# Side-chain substitutions in a minibinder against a bacterial bisphosphonucleoside phosphohydrolase

The target is a bacterial 3'(2'),5-bisphosphonucleoside 3'(2')-phosphohydrolase, or possibly one domain of it. The site is a largely hydrophobic face of β-strands, bordered by loops and short helical segments.

Target sequence: MRTPFWVIDPLDGTKEFINKNGEFTVNIALIHKGEPILGLVSAPAIDETFIGIKGEGSFKISGERESKIKPSSVGKTLSVTISRSHQSQRDKDFINSAKKSFEGINKIETGSSLKLCRVAEGAADIYCRFGPTYQWDIAAGQAIVTSSGGKVNSLEGDSLTYRFDPEKKNPEFYCIGDVSYDWKSLISSS

The binder has 65 residues, forming three helices and a short strand that pairs with a target strand.

Starting binder sequence: MKEIERIRFIDSDPDIDNIFKELAKILPELFKSNPSFDKEKAVKKFEFALKVLKKFAKELKKDLK

Folding the sequences together gives this model.
Amino acid sequence: MRTPFWVIDPLDGTKEFINKNGEFTVNIALIHKGEPILGLVSAPAIDETFIGIKGEGSFKISGERESKIKPSSVGKTLSVTISRSHQSQRDKDFINSAKKSFEGINKIETGSSLKLCRVAEGAADIYCRFGPTYQWDIAAGQAIVTSSGGKVNSLEGDSLTYRFDPEKKNPEFYCIGDVSYDWKSLISSS
Amino acid sequence: MKEIERIRFIDSDPDIDNIFKELAKILPELFKSNPSFDKEKAVKKFEFALKVLKKFAKELKKDLK
């Protein structure tokens, strides 16, 4: 098993790049024994850079500021990142089901791997991906989420893992900040 | 764009410095048509973040064995 190794996506969010909304990212992750232990997600066009370091925490660099970030506790309103470009019926079904458990839903449309960063920084509670992704789309964001205190789990509840195999795709997953909430039950009821 | 897509998986040793240099060179080209892009600030911040990442990667690799 090749470990450690780097996984790199030099441009995530091709539609965001074409549309010039600035929400495209550069993604770099170091993988050890299947786990992303270092991560960098940079959206330079909007001046946002995120770094996740296992055992040290996660950090956001924007403007003249550099701050340690952590997820928010889930409250009465659920904040959900959703793809600006691709929203499936499963996304709509999840949101409709979540309305049964929360007083309100706040939808945050975001491009690329920034969806994971919004969870890591506490701007969103959850990002669900109901479809395949490549390892390089997610690995860096996962390092940032997990180093901040969150998790990125398959729908079965297992952390996503990574192999030195460009053909491997990620399973469907949920990315969460508040690990004390029963997300698996929420997702199963959708 | 084709050269960007070639760089997906890299062994942990010893070419990462070259890859990080190539990524830093690509940023100005990728974003030069974006009107809100301050390329000098973006490149400097990206290079700083890469230095931090490389420092911790070396330290973590010592402990991974």
């Amino acid at each position: 098993m090749r470990t450690p190794f780097w996984v790199i996506d030099p441009l995530d969010g091709t539609k965001e790049f074409i549309n010039k909304n600035g929400e495209f990212t550069v993604n770099i992750a170091l993988i050890h024994k299947g786990e992303p232990i270092l991560g960098l997600v940079s959206a330079p066009a909007i001046d946002e850079t995120f770094i996740g370091i296992k055992g040290e925490g996660s950090f956001k660099i924007s403007g003249e500021r550099e701050s340690k970030i952590k997820p928010s506790s889930v409250g009465k309103t659920l904040s959900v990142t959703i793809s600006r470009s691709h929203q499936s019926q499963r996304d709509k079904d999840f949101i409709n089901s979540a309305k049964k458990s929360f007083e309100g839903i706040n939808k945050i449309e975001t491009g690329s791997s920034l969806k994971l960063c919004r969870v890591a920084e506490g701007a969103a509670d959850i990002y669900c991906r109901f479809g395949p992704t490549y390892q390089w789309d997610i690995a860096a964001g996962q390092a940032i989420v997990t180093s901040s205190g969150g998790k990125v789990n398959s729908l079965e509840g297992d952390s996503l893992t990574y192999r030195f195999d460009p053909e491997k795709k990620n399973p469907e997953f949920y990315c969460i900040g508040d690990v004390s909430y029963d997300w698996k039950s929420l997702i199963s009821s959708s | 764009m084709k050269e960007i897509e070639r760089i997906r998986f890299i062994d942990s040793d010893p070419d990462i410095d070259n890859i990080f240099k190539e990524l830093a060179k690509i940023l100005p080209e990728l974003f030069k048509s974006n009107p809100s892009f301050d390329k000098e600030k973006a490149v400097k911040k990206f290079e700083f973040a890469l230095k931090v990442l490389k420092k911790f990667a070396k330290e973590l690799k010592k402990d991974l064995k």

All structures and binding effects here are computed, not measured, and may be mistaken. Every mutation is in the binder, and each mutant is compared with the parent sequence, meaning the best design up to that point.

## The helices over the target sheet

The first mutant combines p.Leu27Pro, p.Leu30Phe and p.Leu53Trp. Binder Leu27 and Leu30, in helix 2, only graze the target, whereas Leu53, in helix 3, rests on target Trp6, Ile28, Leu38 and Leu40. With these mutations, affinity will probably fall sharply. No reliable pose emerges. Proline may disrupt helix 2 and tryptophan may crowd the sheet, but the effects cannot be separated.

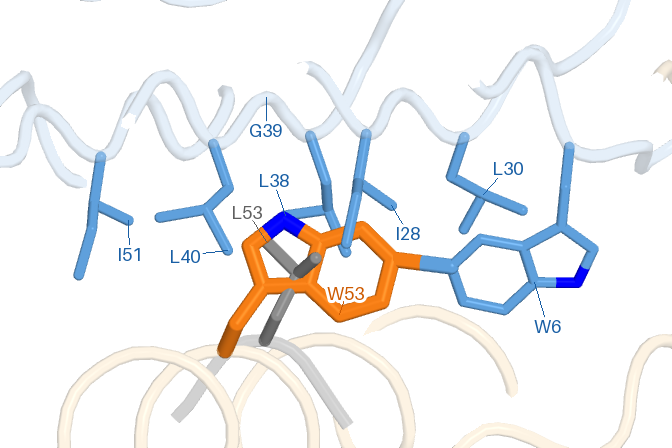
Binder p.Leu53Trp near target Trp6, Ile28, Leu38 and Leu40, with the old side chain gray, the new one orange and target residues blue. Each close-up shows one of several predicted models, with close polar atoms joined by dashes; the discussion ignores those that don't recur across predictions.

The mutation p.Ile7Thr alters a loop residue that brushes target Ile8. The binder bearing it is predicted to perform like the parent sequence, which is retained. Threonine makes the same marginal contact, suggesting that hydrophobicity matters little here.

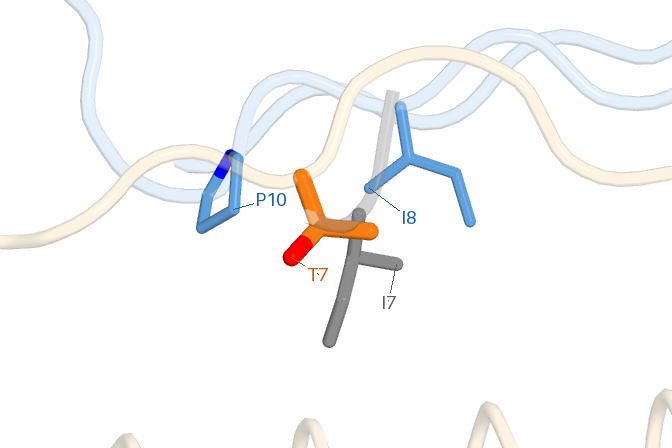
Binder p.Ile7Thr near target Ile8 and Pro10.

In p.Leu60Lys, a helix 3 leucine lying against target Ile37 and Leu38 becomes charged. The predicted consequence for complex formation is negligible, and the mutation is not kept. Lysine only skims target Ile53 and Lys54. The position may be exposed enough for its charge to reach solvent.

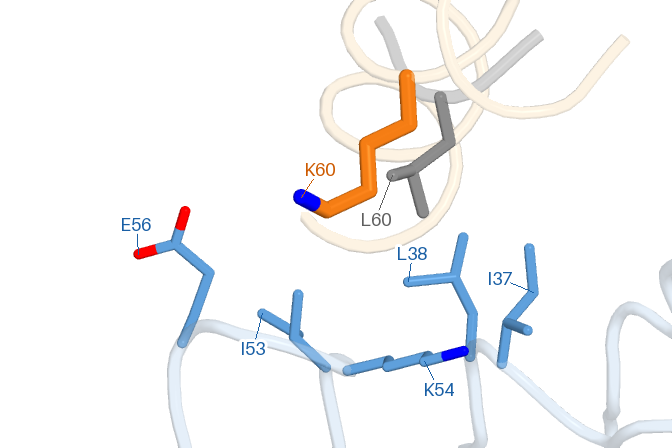
Binder p.Leu60Lys among target Ile37, Leu38, Ile53 and Lys54.

The pair p.Leu60Ile and p.Leu64Ala changes the same leucine and another that contacts target Pro4 and His32. In this case, affinity will probably decrease. The model cannot place the binder confidently. Alanine may remove useful packing at the helix end, and β-branched isoleucine may suit the helix less well.

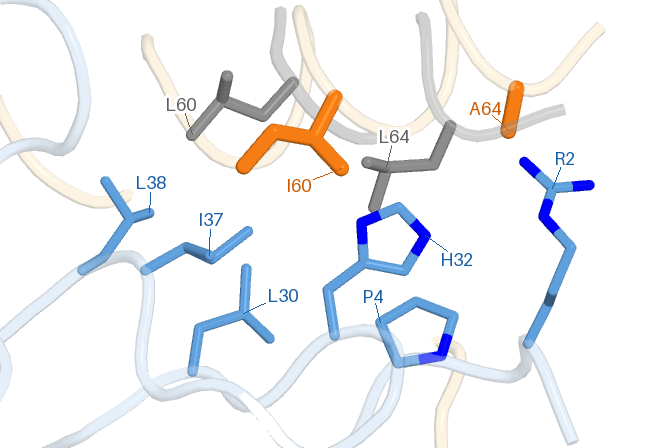
Binder p.Leu60Ile and p.Leu64Ala near target Pro4, His32, Ile37 and Leu38.

Helix 3 next receives p.Lys45Arg, p.Leu53Phe and p.Phe56Tyr. Binder Lys45 forms a salt bridge with target Asp47, Leu53 occupies the patch around target Trp6, and Phe56 meets target Ile53 and Glu56. This mutant is predicted to outperform the parent sequence and replaces it. Arg45 keeps the salt bridge and moves its hydrogen bond from the backbone of target Gly63 to that of Pro44. Phe53 extends its contacts to target Gly39 and Ile51, while Tyr56 stays on target Ile53. Fuller coverage of the hydrophobic patch is a plausible explanation, although no mutation is tested alone.

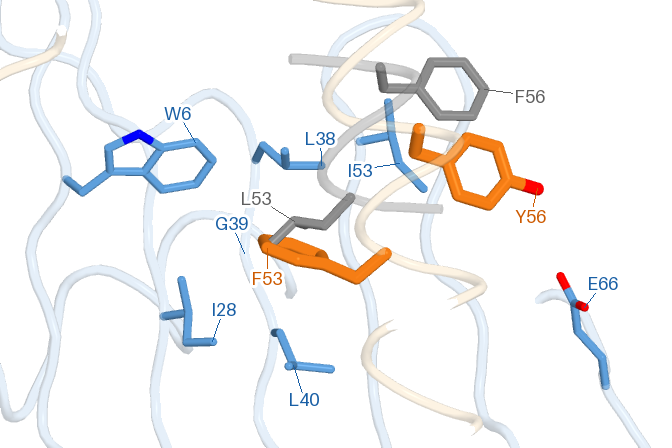
Binder p.Leu53Phe and p.Phe56Tyr with target Trp6, Ile28, Leu38, Gly39, Leu40 and Ile53.

The reversion p.Tyr56Phe is paired with p.Leu60Lys, at positions touching target Ile53 and Ile37, respectively. The computed effect on complex formation is essentially nil, so the parent sequence stands. Both contacts survive, and Lys60 hydrogen-bonds to the backbone of target Lys54. Unless the effects cancel, neither the tyrosine hydroxyl nor the leucine appears essential.

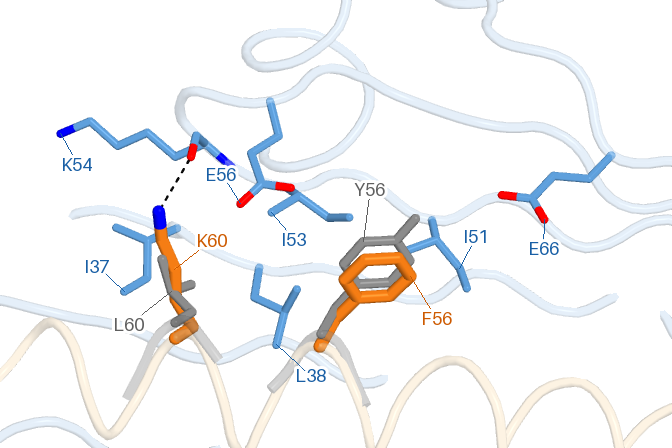
Binder p.Tyr56Phe and p.Leu60Lys near target Ile37, Ile53 and Lys54.

## The strand pairing and the rim of the site

The next mutant carries p.Arg8Lys, p.Leu30Tyr and p.Tyr56Val. Binder Arg8 pairs with the backbone of target Ile8, forms a salt bridge with Asp9 and leans on Trp136. Binder Leu30 touches target Leu11, and Tyr56 touches target Ile53. With these changes, affinity will probably decline. Lys8 retains only the Trp136 contact, Tyr30 adds target Phe17, and Val56 remains on target Ile53. Loss of the backbone pairing may contribute, as may the smaller side chain at position 56.

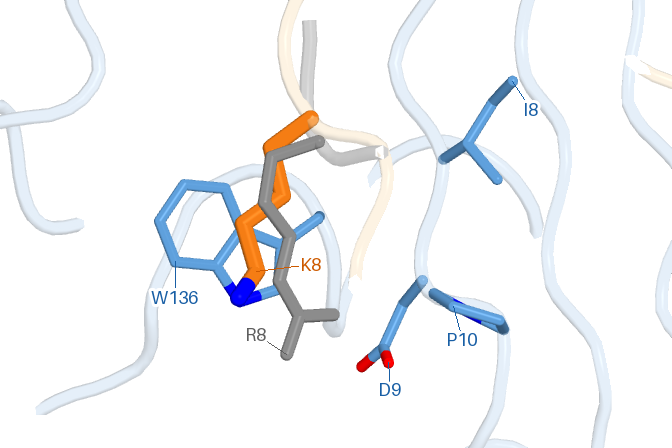
Binder p.Arg8Lys beside target Ile8, Asp9 and Trp136.

The mutations p.Ser12Ala, p.Leu30Ile and p.Phe31Leu come together. Binder Ser12 pairs with the backbone of target Pro4, Leu30 meets target Leu11, and Phe31 contacts target Phe24 and Pro44. The resulting binder is expected to surpass the parent sequence, and all three mutations carry forward. Ala12 preserves the backbone bond and adds target Phe5, Ile30 spreads across target Pro10, Leu11 and Phe17, and Leu31 keeps only target Phe24. Compact nonpolar side chains may fit this rim better, but their individual contributions are unknown.

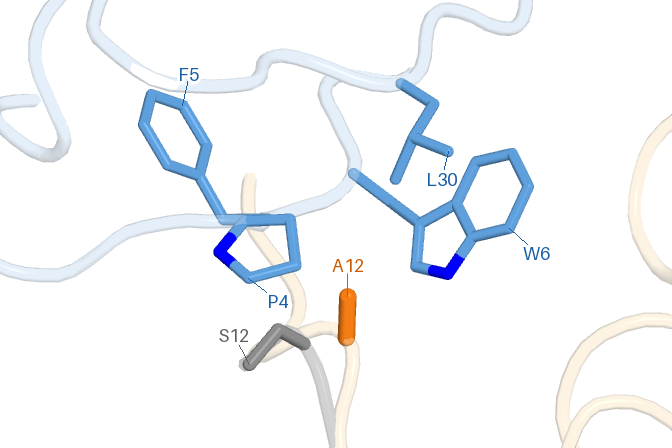
Binder p.Ser12Ala near target Pro4, Phe5 and Trp6.

Another mutant combines p.Asn34Asp, p.Phe48Tyr and p.Leu50Ile. Binder Asn34 hydrogen-bonds to the backbone of target Phe17, Phe48 rests on target Ile61, and Leu50 lightly touches target Ile28 and Leu40. The predicted result for complex formation is a large loss. Asp34 gives up the hydrogen bond and lies against target Lys20, while the other two positions keep their contacts. Aspartate lacks a side-chain hydrogen-bond donor, which could matter, and isoleucine may disturb helix 3.

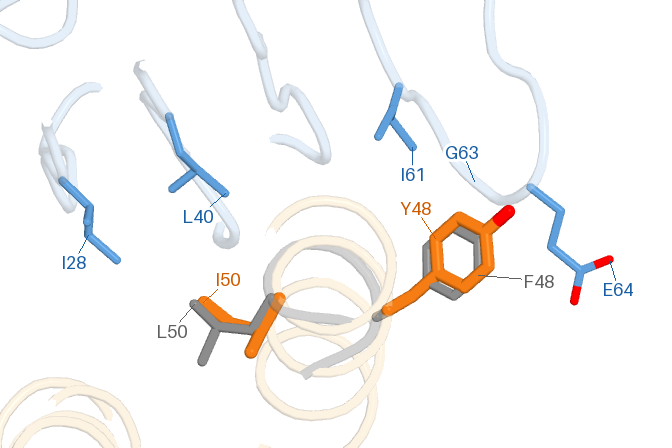
Binder p.Phe48Tyr and p.Leu50Ile near target Ile28, Leu40 and Ile61.

The pair p.Met1Phe and p.Arg8His affects the N-terminal residue, which has no stable target contact, and the arginine beside target Ile8, Asp9, Pro10 and Trp136. With both present, affinity will probably increase, and this mutant becomes the parent sequence. Phe1 reaches target Leu11. His8 loses the salt bridge but keeps the backbone pairing and Trp136 contact, and adds a hydrogen bond to the backbone of target Ile8. Either mutation could be responsible. Given the lysine mutant, strand pairing seems more relevant than positive charge at position 8.

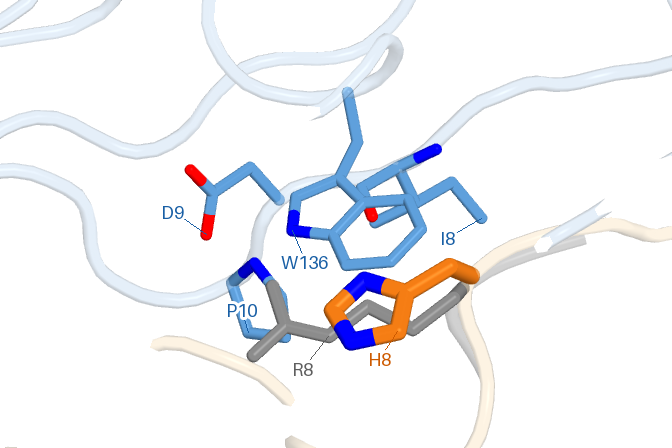
Binder p.Arg8His beside target Ile8, Asp9, Pro10 and Trp136.

The mutations p.Glu5Val, p.Asn34Met and p.Arg45Asn follow. Binder Glu5 grazes target Pro10, Asn34 bonds to the backbone of target Phe17, and Arg45 engages target Pro44 and Asp47. This binder is predicted to underperform the parent sequence. Val5 remains peripheral, Met34 lies against target Phe17 and Phe24 without the hydrogen bond, and Asn45 makes only a hydrogen bond to target Asp47. The extra nonpolar contact probably fails to offset the lost salt bridge and backbone bonds.

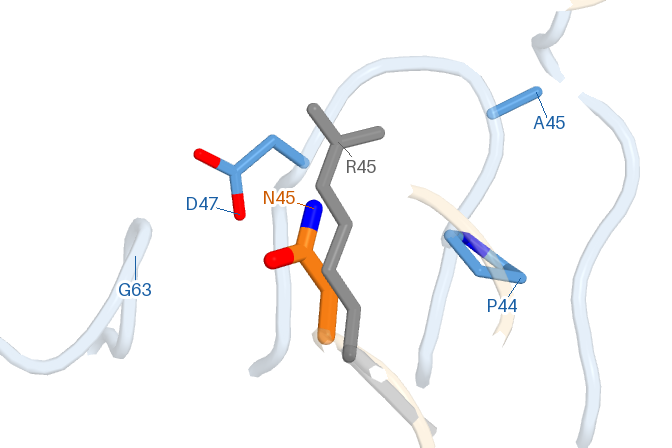
Binder p.Arg45Asn near target Pro44, Ala45 and Asp47.

## The hydrophobic center

The mutation p.Leu50Phe enlarges a side chain that scarcely reaches target Ile28 and Leu40. Its predicted consequence for complex formation is a loss. Phe50 makes no persistent target contact, and binder Phe20 and Ile26 lose contacts with target Trp6 and Val26, respectively. The ring may alter how the binder's helices fit together.

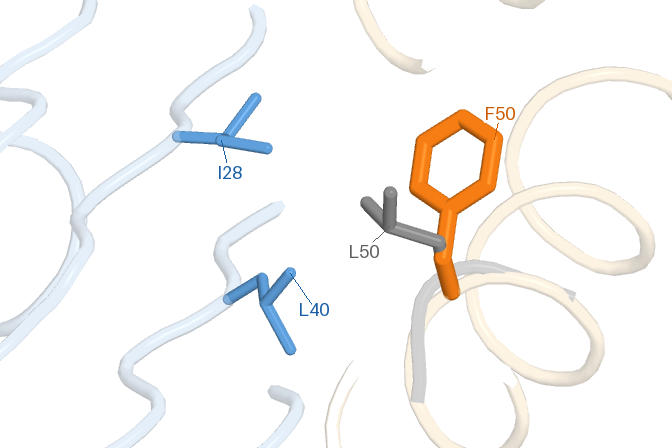
Binder p.Leu50Phe near target Ile28 and Leu40.

In the mutant with p.Phe53Trp and p.Lys65Phe, the first position fills the central patch and the second just reaches target His32. Here, affinity will probably drop steeply. Trp53 touches the same target residues as phenylalanine, and Phe65 meets target Pro4, so these contacts do not explain the result. Binder Phe20, Ile26 and Arg45 each lose some packing. Both Trp53 mutants fare very poorly, suggesting excess bulk, although neither isolates it.

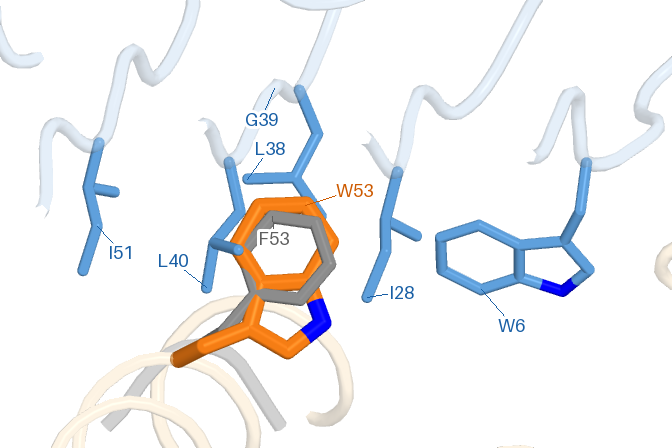
Binder p.Phe53Trp among target Trp6, Ile28, Leu38, Gly39, Leu40 and Ile51.

The pair p.Phe48Leu and p.Leu60Phe exchanges side chains between a position on target Ile61 and one currently against target Leu38 and Ile53. The binder bearing them is expected to fall short of the parent sequence. Leu48 loses steady contact with the target, while Phe60 meets target Ile37 and Leu38. The ring at position 48 may be needed to reach target Ile61, though the ring at 60 could also be a liability.

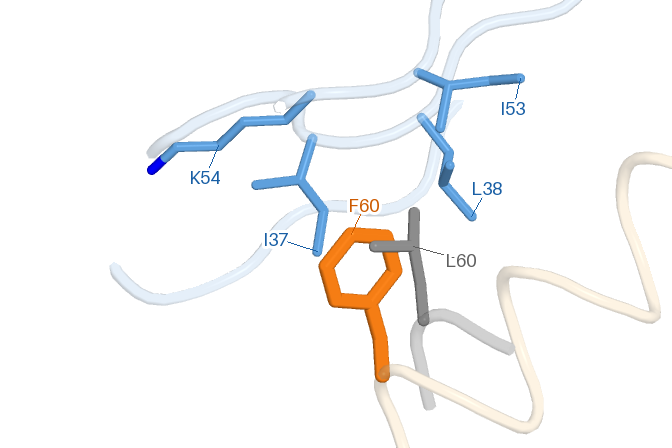
Binder p.Leu60Phe near target Ile37, Leu38 and Ile53.

The next combination is p.Phe9Ala, p.Ala12His and p.Phe53Glu. Binder Phe9 nestles among target Phe5, Val7, Gln135, Trp136 and Phe164 to Pro166. Binder Ala12 lies on target Pro4 and Phe5, and Phe53 covers the central patch. The computed outcome for complex formation is a severe loss. The pose shifts, and binder His8 and Ile10 lose their strand pairing. Ala9 makes only a backbone bond to target Ile8, His12 meets target Pro4 and Phe164, and Glu53 bonds to the backbone of target Leu40 amid nonpolar side chains. Emptying one pocket and burying a charge in another are both likely to be costly.

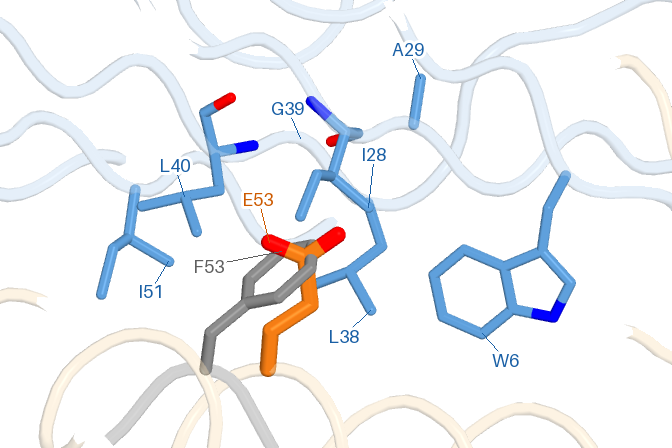
Binder p.Phe53Glu among target Trp6, Ile28, Leu38 and Leu40.

## The connecting loop and its flanking helices

The mutation p.Phe37Tyr adds a hydroxyl to a loop residue resting on target Phe17, Phe24 and Ala45. With it, affinity will probably rise, and the mutation is carried forward. Tyr37 keeps those contacts, adds target Lys20, and hydrogen-bonds to the backbone of target Glu16 and Phe17. Because this is the only change, the gain belongs to tyrosine, most likely through polar bonding that preserves the ring's packing.

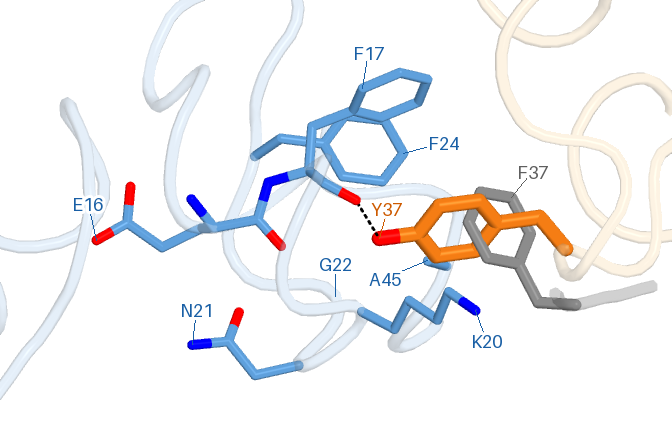
Binder p.Phe37Tyr with target Glu16, Phe17, Lys20, Phe24 and Ala45.

In p.Leu50Val, the leucine bordering target Ile28 and Leu40 is shortened. This binder is predicted to perform far below the parent sequence. Val50 has no lasting target contact, and helix 2 contacts rearrange, with binder Ile19 and Phe20 leaving target Trp6. Isoleucine, phenylalanine and valine at position 50 all accompany losses, so leucine's particular shape may support the binder's own core.

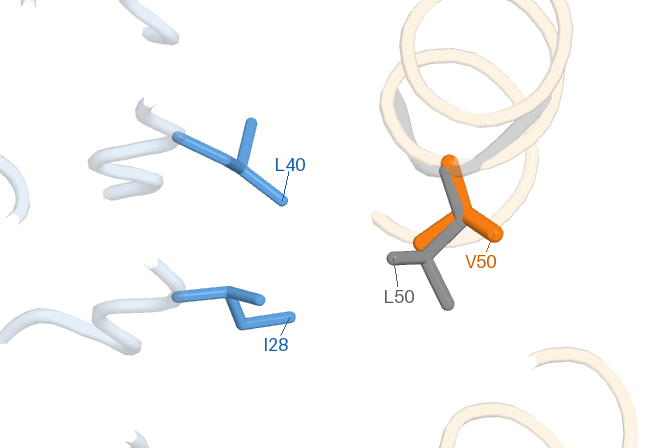
Binder p.Leu50Val near target Ile28 and Leu40.

The mutations p.Ile19Val, p.Leu27Phe and p.Phe46Leu alter residues that contact, respectively, target Trp6, target Pro44, and target Val26 and Ser42. The predicted effect on complex formation is unfavorable. Val19 moves to target Ile8, Phe27 adds target Phe24 and Val26, and Leu46 loses target Ser42. The broader reach of Phe27 may not compensate for trimming the other two side chains, or may itself cause crowding.

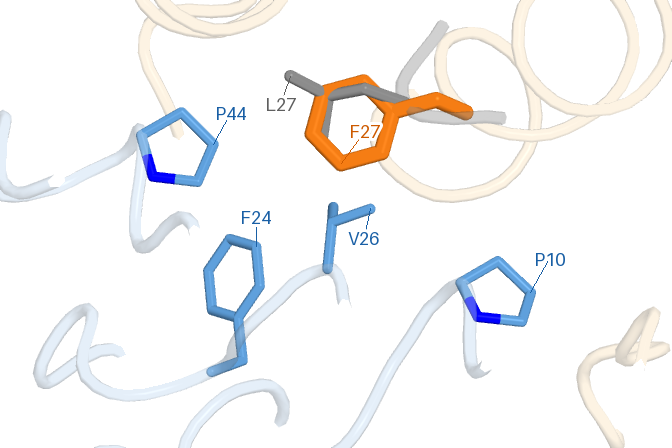
Binder p.Leu27Phe near target Phe24, Val26 and Pro44.

## The assembled interface

The best design carries p.Met1Phe, p.Arg8His, p.Ser12Ala, p.Leu30Ile, p.Phe31Leu, p.Phe37Tyr, p.Lys45Arg, p.Leu53Phe and p.Phe56Tyr. It is predicted to bind far better than the starting design, with a confidently modelled interface.

Final binder sequence: FKEIERIHFIDADPDIDNIFKELAKILPEILKSNPSYDKEKAVKRFEFALKVFKKYAKELKKDLK

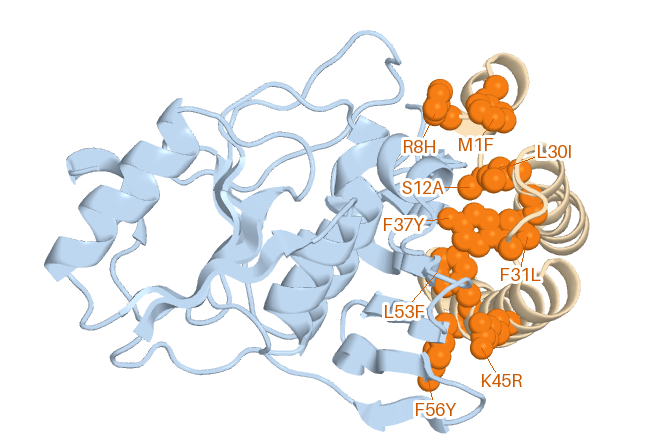
The final complex, with the target pale blue, the binder pale orange and side chains that differ from the start shown as orange spheres.

The predictions favor a binder that pairs its backbone with target Pro4, Trp6 and Ile8, here through Ala12, Ile10 and His8, and anchors Phe9 beside target Trp136 and Phe164. They favor phenylalanine at binder position 53, over the patch around target Trp6, Ile28, Leu38 and Leu40. Nonpolar binder residues at 19, 20, 23, 30, 46 and 48 extend this packing, with an aromatic ring at 56 on target Ile53.

At the rim, the preferred binder side chains are hydrogen-bond donors: Asn34 and Tyr37 for the target backbone around Phe17, and Arg45 for target Pro44 and Asp47. Binder position 7 tolerates threonine, and position 60 tolerates lysine.

The predictions argue most directly against replacing binder Leu50, despite its slight contact with the target. On the weaker evidence of combined mutations, they also disfavor tryptophan or a negative charge at binder position 53, proline within helix 2, loss of the hydrogen bond at 34, and smaller side chains at 9, 45, 48 or 64.